The nanobody covers a patch of a HicB family antitoxin, from a type II toxin-antitoxin system of candidate phyla bacteria, where strands, a loop and a helix meet. The strands expose tryptophan and tyrosine rings, the loop offers proline and glycine, and the helix adds aliphatic and aromatic side chains.

Target sequence: MTLRTQQFIEKMLGQAEYKLDDSIGEWIGWVDGFPGVYAQGEDVETVRQQLAEVLEEYLFLSFQKKQEVPGFELKILHHAEAN

Starting nanobody: QVQLVESGGGLVQAGDSLRLSCAASGRTSSNYAMGWFRQALGKEREFVAVIYVIIDRTYYTDSVKGRFTISRDNAKNTVYLQMNSLKPEDTAVYYCARLGPHWFPGGDPDSPYTYWGQGTQVTVSS

Backbone model:
Amino acid sequence: MTLRTQQFIEKMLGQAEYKLDDSIGEWIGWVDGFPGVYAQGEDVETVRQQLAEVLEEYLFLSFQKKQEVPGFELKILHHAEAN
Amino acid sequence: QVQLVESGGGLVQAGDSLRLSCAASGRTSSNYAMGWFRQALGKEREFVAVIYVIIDRTYYTDSVKGRFTISRDNAKNTVYLQMNSLKPEDTAVYYCARLGPHWFPGGDPDSPYTYWGQGTQVTVSS
């Protein structure tokens, strides 16, 4: 994982939203604007760690399929038109 | 095992509204997504809308934003697609799908976690 990818993930985690779901007694977290990036767990730190893992997978799959990622410039991975 | 049954399709005129329903039966969990896809004649199936059950969040393909609304009735285990301001280009067979956790619109919907409905035809005449 590149340094720019790690910095992007940390930026997105800083925008994560969390709530305690009273009906199940667990924390739920998500990153708005990123479909499929959500997690649940016993505490916020656990949820945040899981969100980081889901974000990594989201980016990896998006790069494989050459799909745009909101707020991440694909051309920063482009080098000398060789890609 | 999950079974999905769509209803509400039909023939309408441009500008009209339709509401599609997708009734789910069988084993379900809050850890999944429900979505609508459509396939026009001679085209590949495309994503329309998704609702992520656990976080109650919705996402749409750009061409339907502001016109279509996906919603869910947990008591009836049913997902709806309210389609307003219909256009001829919305003509397609609409499929309801139950998708695995963390699926995203750019991802492959065909997986071991995915269940499809039979489809319902929506035809919008000009």

Structures and outcomes here are all computed, so every change in binding is a prediction rather than a measurement. Numbering is sequential along each chain, not an antibody scheme. Mutations are always in the nanobody, and each variant is built on the running best, initially the starting design.

## Variant 1: Ile54Leu/Tyr113Asp

Ile54 in CDR2 lies against target Tyr38 and Gln40, while Tyr113 in CDR3 has no stable target contact. The pair is predicted to be neutral and is not kept. Leu54 retains the same partners, as suits a similarly sized hydrophobic side chain.

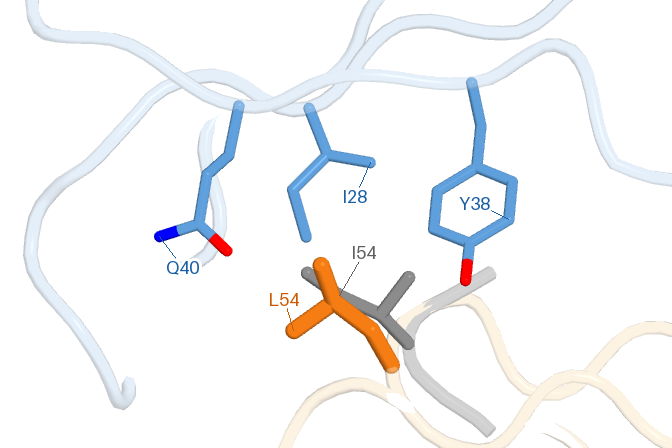
Ile54Leu beside target Ile28, Tyr38 and Gln40, with the old side chain gray, the new one orange and target residues blue. These views use one predicted model apiece and draw its polar contacts as dashes; the text goes by what most predictions agree on, which may be fewer bonds.

## Variant 2: Gly107Leu/Pro109Ala

Neither Gly107 nor Pro109, both in CDR3, touches the target consistently. The variant is predicted to bind more tightly and becomes the running best. Leu107 reaches target Tyr58, Leu61, Ser62, Lys65 and Gln67, while Ala109 finds no lasting partner. Covering the helix with a nonpolar side chain is a plausible reason, although neither mutation is tested alone.

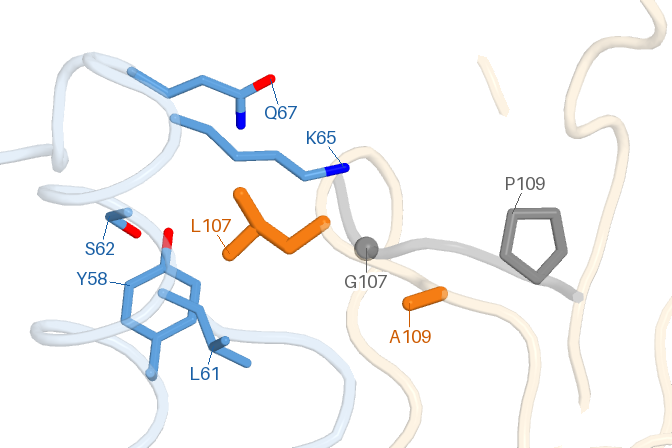
Gly107Leu/Pro109Ala with target Tyr58, Leu61, Ser62, Lys65 and Gln67.

## Variant 3: Tyr52Ala/Gly106Val

Tyr52 in CDR2 rests on target Pro35, Gly36 and Tyr38 and hydrogen-bonds to the Gly36 backbone. Gly106 in CDR3 grazes target Lys65 and Gln67. Together the mutations are predicted to be strongly deleterious and are dropped. No reliable bound arrangement emerges, which could reflect the missing ring, a less flexible CDR3, or both.

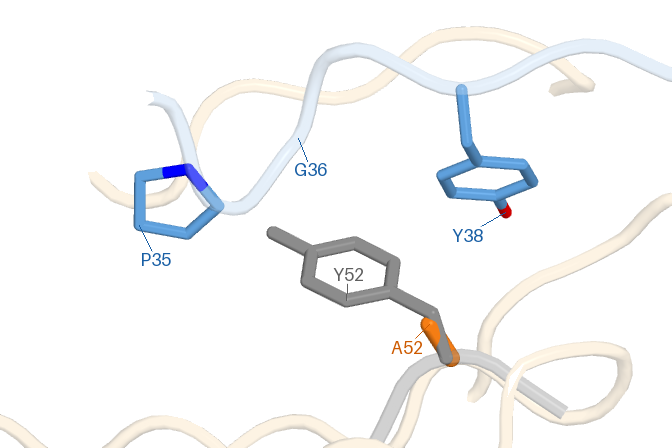
Tyr52Ala with target Pro35, Gly36 and Tyr38.

## Variant 4: Tyr32Thr/Phe104Leu

Tyr32 in CDR1 only brushes target Tyr38, whereas Phe104 in CDR3 sits among target Gly36, Val54, Tyr58 and Leu61. This variant is far inferior by the score, and its placement on the target is uncertain. Leucine may fill the space between loop and helix poorly, but the CDR1 mutation could also contribute.

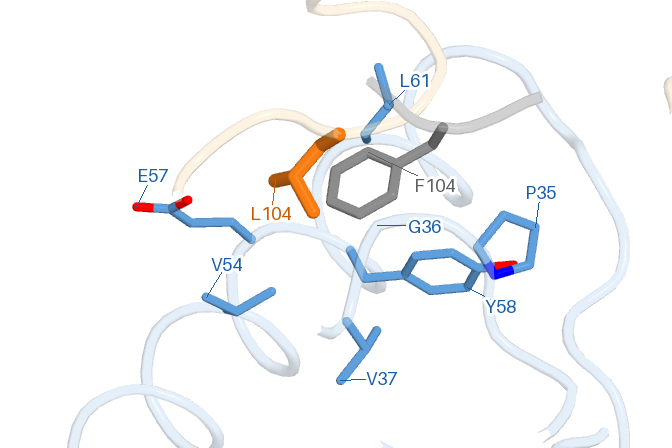
Phe104Leu with target Pro35, Gly36, Val54, Tyr58 and Leu61.

## Variant 5: Phe104Lys

Here Phe104 changes alone, giving up the ring that meets target Val54, Tyr58 and Leu61. The mutation is predicted to impair binding severely. No dependable complex is obtained, probably because a flexible, charged side chain is costly to bury among these largely nonpolar neighbors.

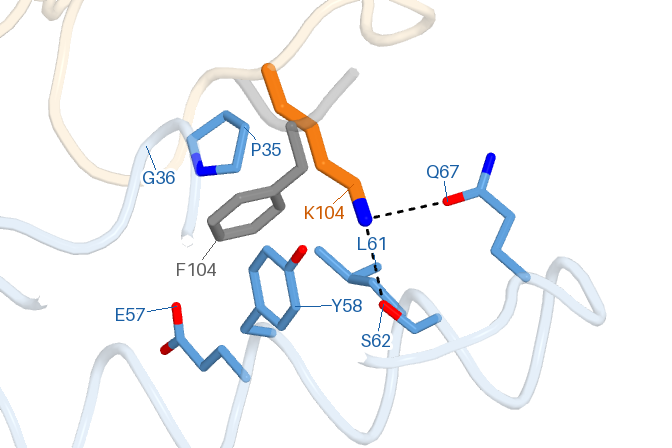
Phe104Lys near target Pro35, Glu57, Tyr58 and Leu61.

## Variant 6: Arg57Lys

Arg57 in CDR2 leans on target Trp30 and forms a salt bridge with target Asp32. With lysine, the nanobody is predicted to bind more weakly. The salt bridge survives, but the Trp30 contact goes and the nanobody shifts, losing the hydrogen bond from its Asn31 to target Tyr38. Charge alone seems insufficient, perhaps because arginine's flat guanidinium group suits the neighboring ring.

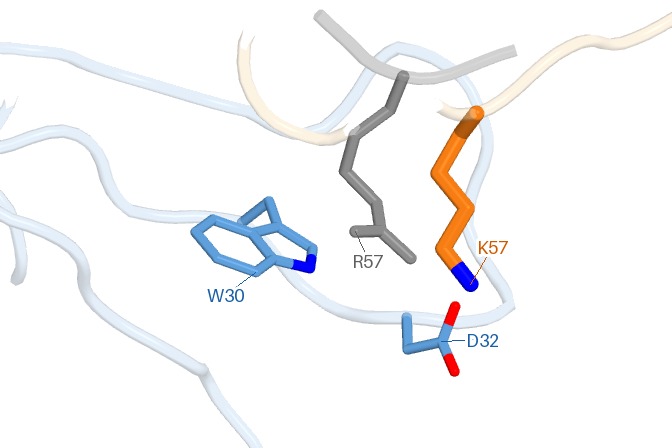
Arg57Lys beside target Trp30 and Asp32.

## Variant 7: Ile55Leu/Arg57Ile

In CDR2, Ile55 contacts target Ile28, Trp30 and Tyr38, and Arg57 spans target Trp30 and Asp32. The combination is predicted to be deleterious. Leu55 keeps the same partners, while Ile57 loses the salt bridge and scarcely reaches Trp30. The contacts point toward position 57, though this pair cannot separate the two effects.

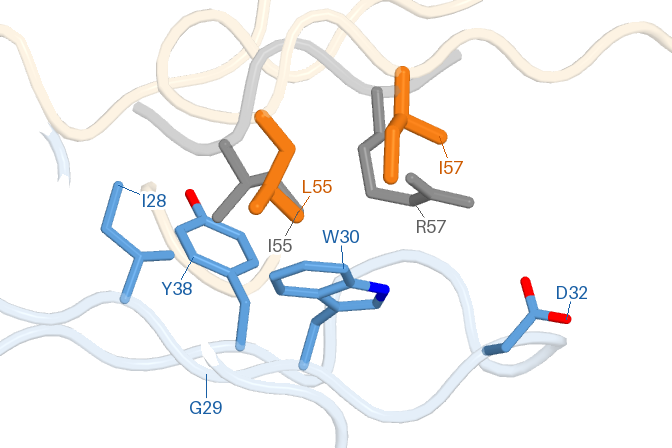
Ile55Leu/Arg57Ile with target Ile28, Trp30, Asp32 and Tyr38.

## Variant 8: Tyr52Ala/Ile55His

Tyr52 holds the target loop at Pro35 and Gly36, and Ile55 covers target Ile28, Trp30 and Tyr38 on the strands. Replacing both is predicted to impair binding greatly. The complex is too uncertain to assign contacts. Removing a ring while adding polarity nearby may strip CDR2 of much of its hydrophobic footing.

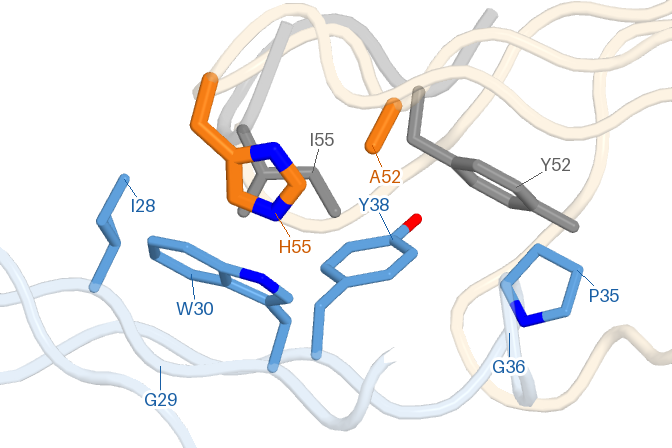
Tyr52Ala/Ile55His with target Ile28, Trp30, Pro35, Gly36 and Tyr38.

## Variant 9: Gly106Arg

Gly106 makes only glancing contact with target Lys65 and Gln67. Arginine here is predicted to be strongly deleterious. It touches the same residues just as lightly, so the contacts do not explain the result. CDR3 may need glycine's backbone freedom, or a positive charge may sit poorly near target Lys65.

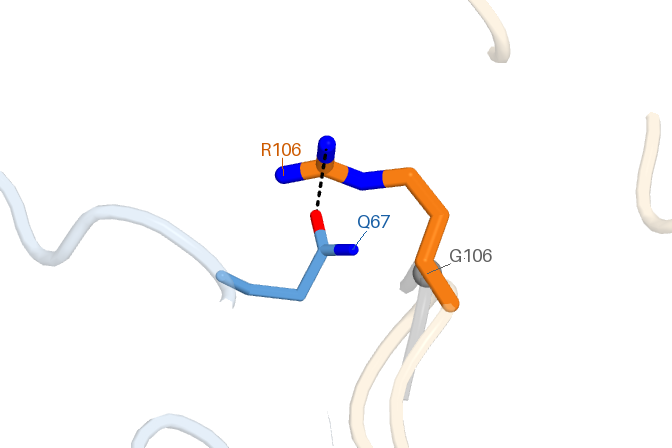
Gly106Arg next to target Gln67.

## Variant 10: Phe104Tyr/Leu107Tyr

Phe104 and Leu107 share target Tyr58 and Leu61, with Leu107 extending to target Ser62, Lys65 and Gln67. The double tyrosine is predicted to bind much more weakly. Tyr104 meets target Phe34, Pro35 and Tyr58, hydrogen-bonding to the last, but leaves Val54 and Leu61. Tyr107 retains only target Leu61 and Lys65. The new hydrogen bond apparently fails to repay a poorer fit against the helix.

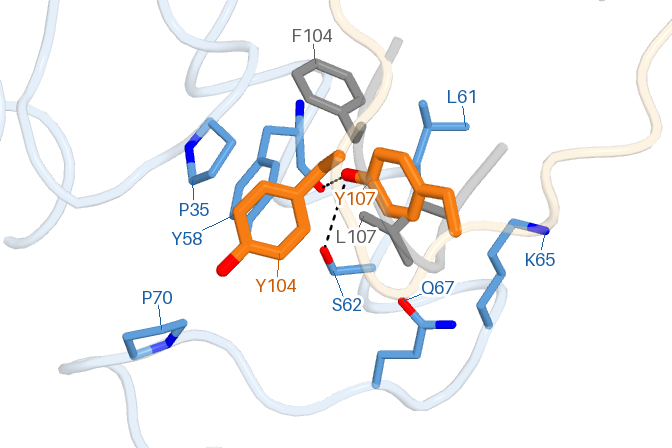
Phe104Tyr/Leu107Tyr with target Pro35, Tyr58, Leu61 and Lys65.

## Variant 11: Tyr52Phe

This mutation removes only the hydroxyl of Tyr52, which bonds to the backbone of target Gly36. The result is inferior by the score. Phe52 still rests on target Pro35, Gly36 and Tyr38, but the hydrogen bond is gone, as are those from nanobody Asn31 and Pro101 to target Tyr38. The hydroxyl probably helps hold this region in register.

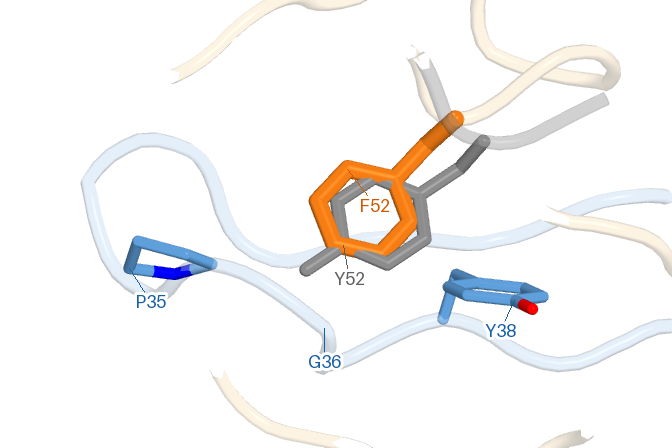
Tyr52Phe against target Pro35, Gly36 and Tyr38.

## Variant 12: Tyr52Thr/His102Phe

Tyr52 and the CDR3 residue His102 both hydrogen-bond to the target Gly36 backbone, and His102 also touches target Tyr38 and Val54. The mutations are predicted to be highly deleterious, leaving no trustworthy model of the complex. Threonine is probably too short to reach that backbone and phenylalanine's side chain cannot form the bond, though their separate costs are unknown.

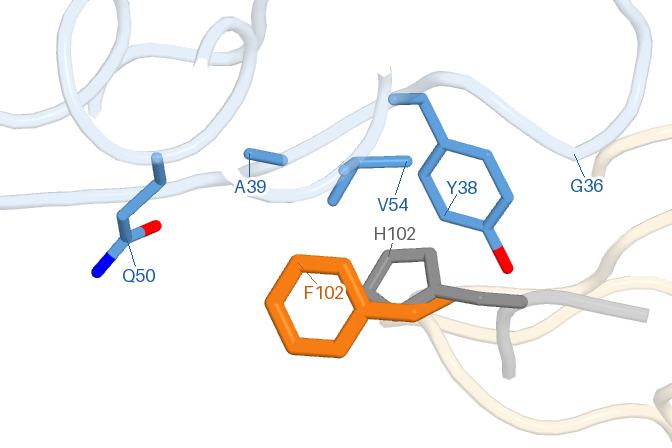
His102Phe with target Gly36, Tyr38, Gln50 and Val54.

## Variant 13: Tyr59Trp/Leu107Phe

Tyr59 in CDR2 touches target Pro35, and Leu107 lies along the target helix from Tyr58 to Lys65. Enlarging both is predicted to impair binding. Trp59 adds target Gly33, whereas Phe107 loses target Tyr58. Tyrosine at 107 also loses that contact, hinting that rings fit less well than leucine, but neither is tested alone.

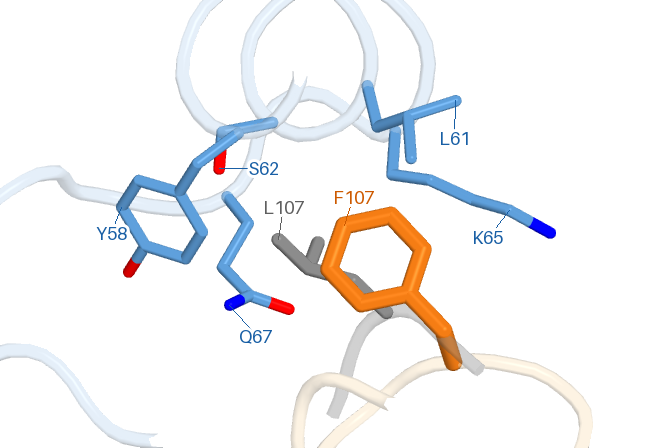
Leu107Phe with target Tyr58, Leu61, Ser62, Lys65 and Gln67.

## Variant 14: Phe104Ser

Phe104, lodged against target Gly36, Val54, Tyr58 and Leu61, becomes small and polar. The variant is predicted to bind far more weakly and cannot be placed with confidence. Since uncharged serine fares badly as lysine does, the site appears to need hydrophobic bulk.

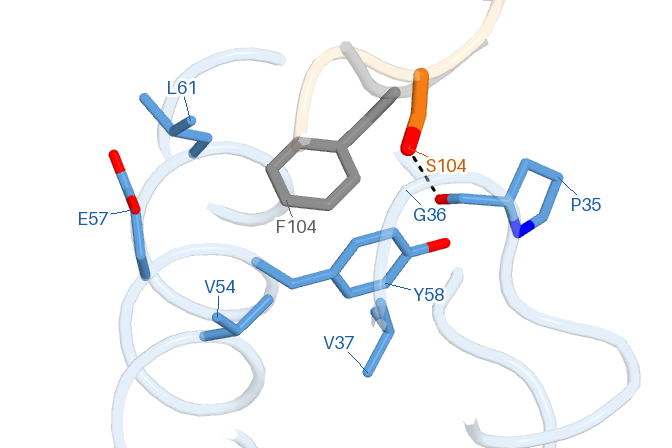
Phe104Ser among target Gly36, Val54, Tyr58 and Leu61.

## Variant 15: Tyr59Ile

The ring of Tyr59 lies on target Pro35. Isoleucine in its place is predicted to be neutral and is not carried forward. Ile59 keeps that contact, suggesting that an aliphatic surface serves the proline about as well as an aromatic one.

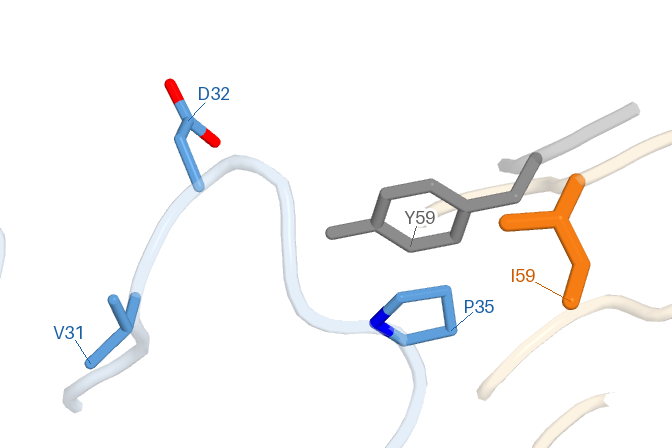
Tyr59Ile near target Val31, Asp32 and Pro35.

## Variant 16: Tyr113Asp

Tyr113, which has no persistent target partner, now changes alone. The mutation is predicted to improve binding and joins Gly107Leu/Pro109Ala in the running best. Asp113 also lacks a steady partner, so direct contacts offer no explanation. The neutral result in variant 1 may reflect the accompanying Ile54Leu or the different CDR3.

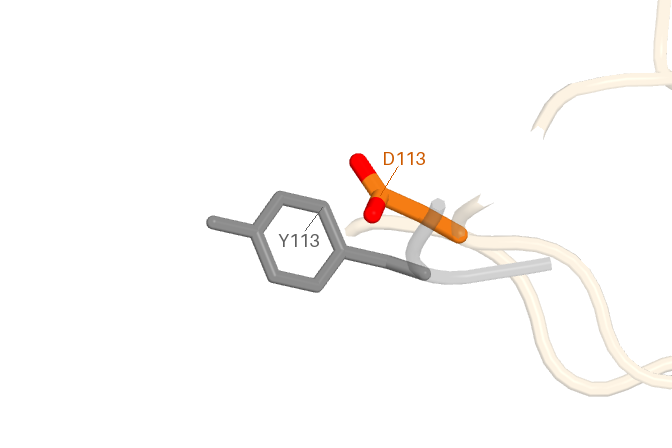
Tyr113Asp, with no target residue close enough to draw.

## Variant 17: Phe104Ile/Pro105Arg

In the new running best, Phe104 contacts target Pro35, Tyr58 and Leu61. Its neighbor Pro105 touches target Pro35 and makes a backbone hydrogen bond to target Gln67. The variant is greatly inferior by the score, with no credible bound position. Losing the ring, proline's rigidity, or both may undo the fit of CDR3.

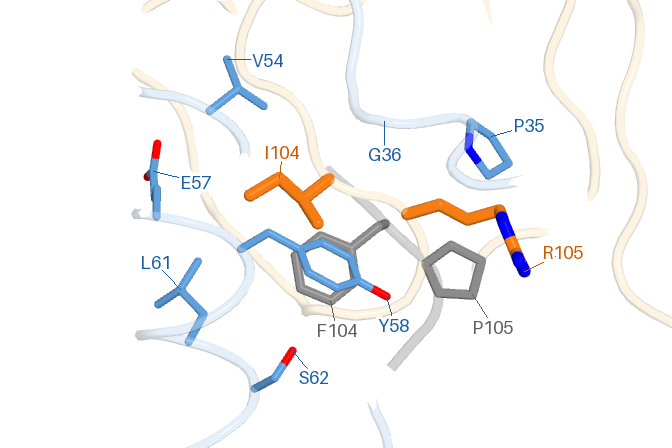
Phe104Ile/Pro105Arg with target Pro35, Val54, Tyr58 and Leu61.

## Variant 18: Pro101His

Pro101 in CDR3 hydrogen-bonds through its backbone to target Tyr38. Histidine is predicted to be deleterious. The bond persists and CDR2 even gains contacts, so the interface does not account for the decline. Proline may help by restraining the loop's shape.

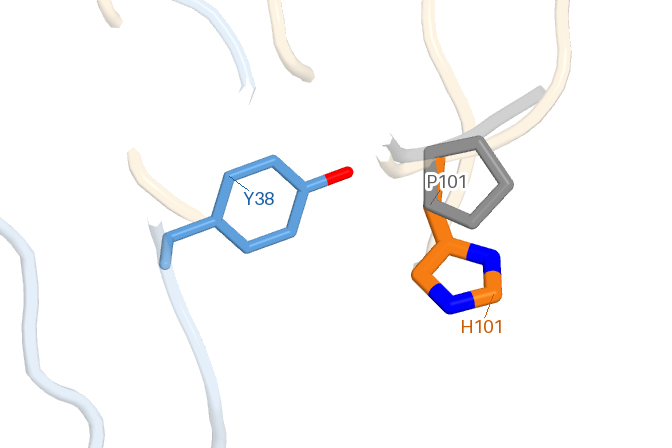
Pro101His beside target Tyr38.

## Variant 19: Ile55Leu

Ile55 sits over target Ile28, Trp30 and Tyr38. The swap is predicted to be neutral, and the running best stands. Leu55 loses Ile28 but keeps the aromatic partners, while nanobody Arg57 regains target Trp30. This tolerance suggests that Arg57Ile drives the decline in variant 7, although the backgrounds differ at position 113.

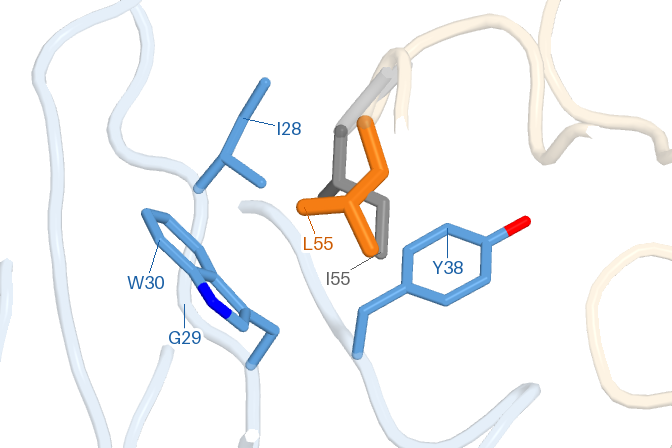
Ile55Leu with target Ile28, Gly29, Trp30 and Tyr38.

## The design and its target

The overall best carries Gly107Leu/Pro109Ala/Tyr113Asp. It is predicted to bind far more tightly than the start, with moderate confidence in the modelled interface.

Final sequence: QVQLVESGGGLVQAGDSLRLSCAASGRTSSNYAMGWFRQALGKEREFVAVIYVIIDRTYYTDSVKGRFTISRDNAKNTVYLQMNSLKPEDTAVYYCARLGPHWFPGLDADSPDTYWGQGTQVTVSS

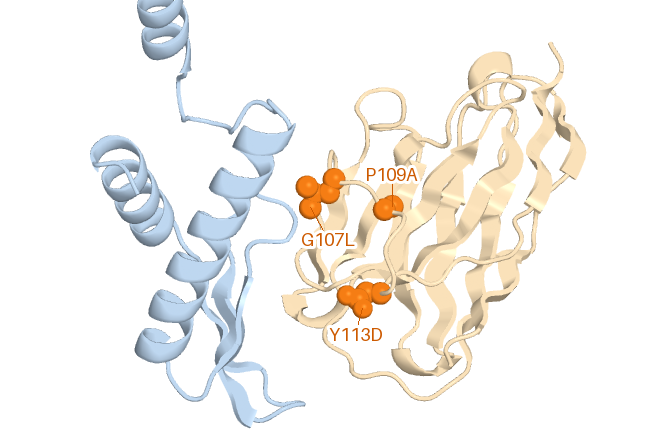
The whole final complex, with the target pale blue, the nanobody pale orange and side chains that differ from the start as orange spheres.

On the target helix around Tyr58 and Leu61, the predictions favor nonpolar cover from nanobody Phe104 and Leu107, the latter introduced together with Ala109. At the backbone of target Gly36, they favor rings that can donate a hydrogen bond: Tyr52 and, on less direct evidence, His102. Over the strands, isoleucine or leucine serves at nanobody position 55, while arginine at 57 is preferred beside target Trp30 and Asp32. Nanobody position 59 accepts tyrosine or isoleucine, and aspartate is favored at 113 for reasons the contacts leave open.

The predictions also favor keeping Pro101 and Gly106 in CDR3, and tentatively Pro105, perhaps for loop shape. They argue against small polar or charged residues at 104, removing the hydroxyl at 52, placing arginine at 106 and, less certainly, putting aromatic rings at 107.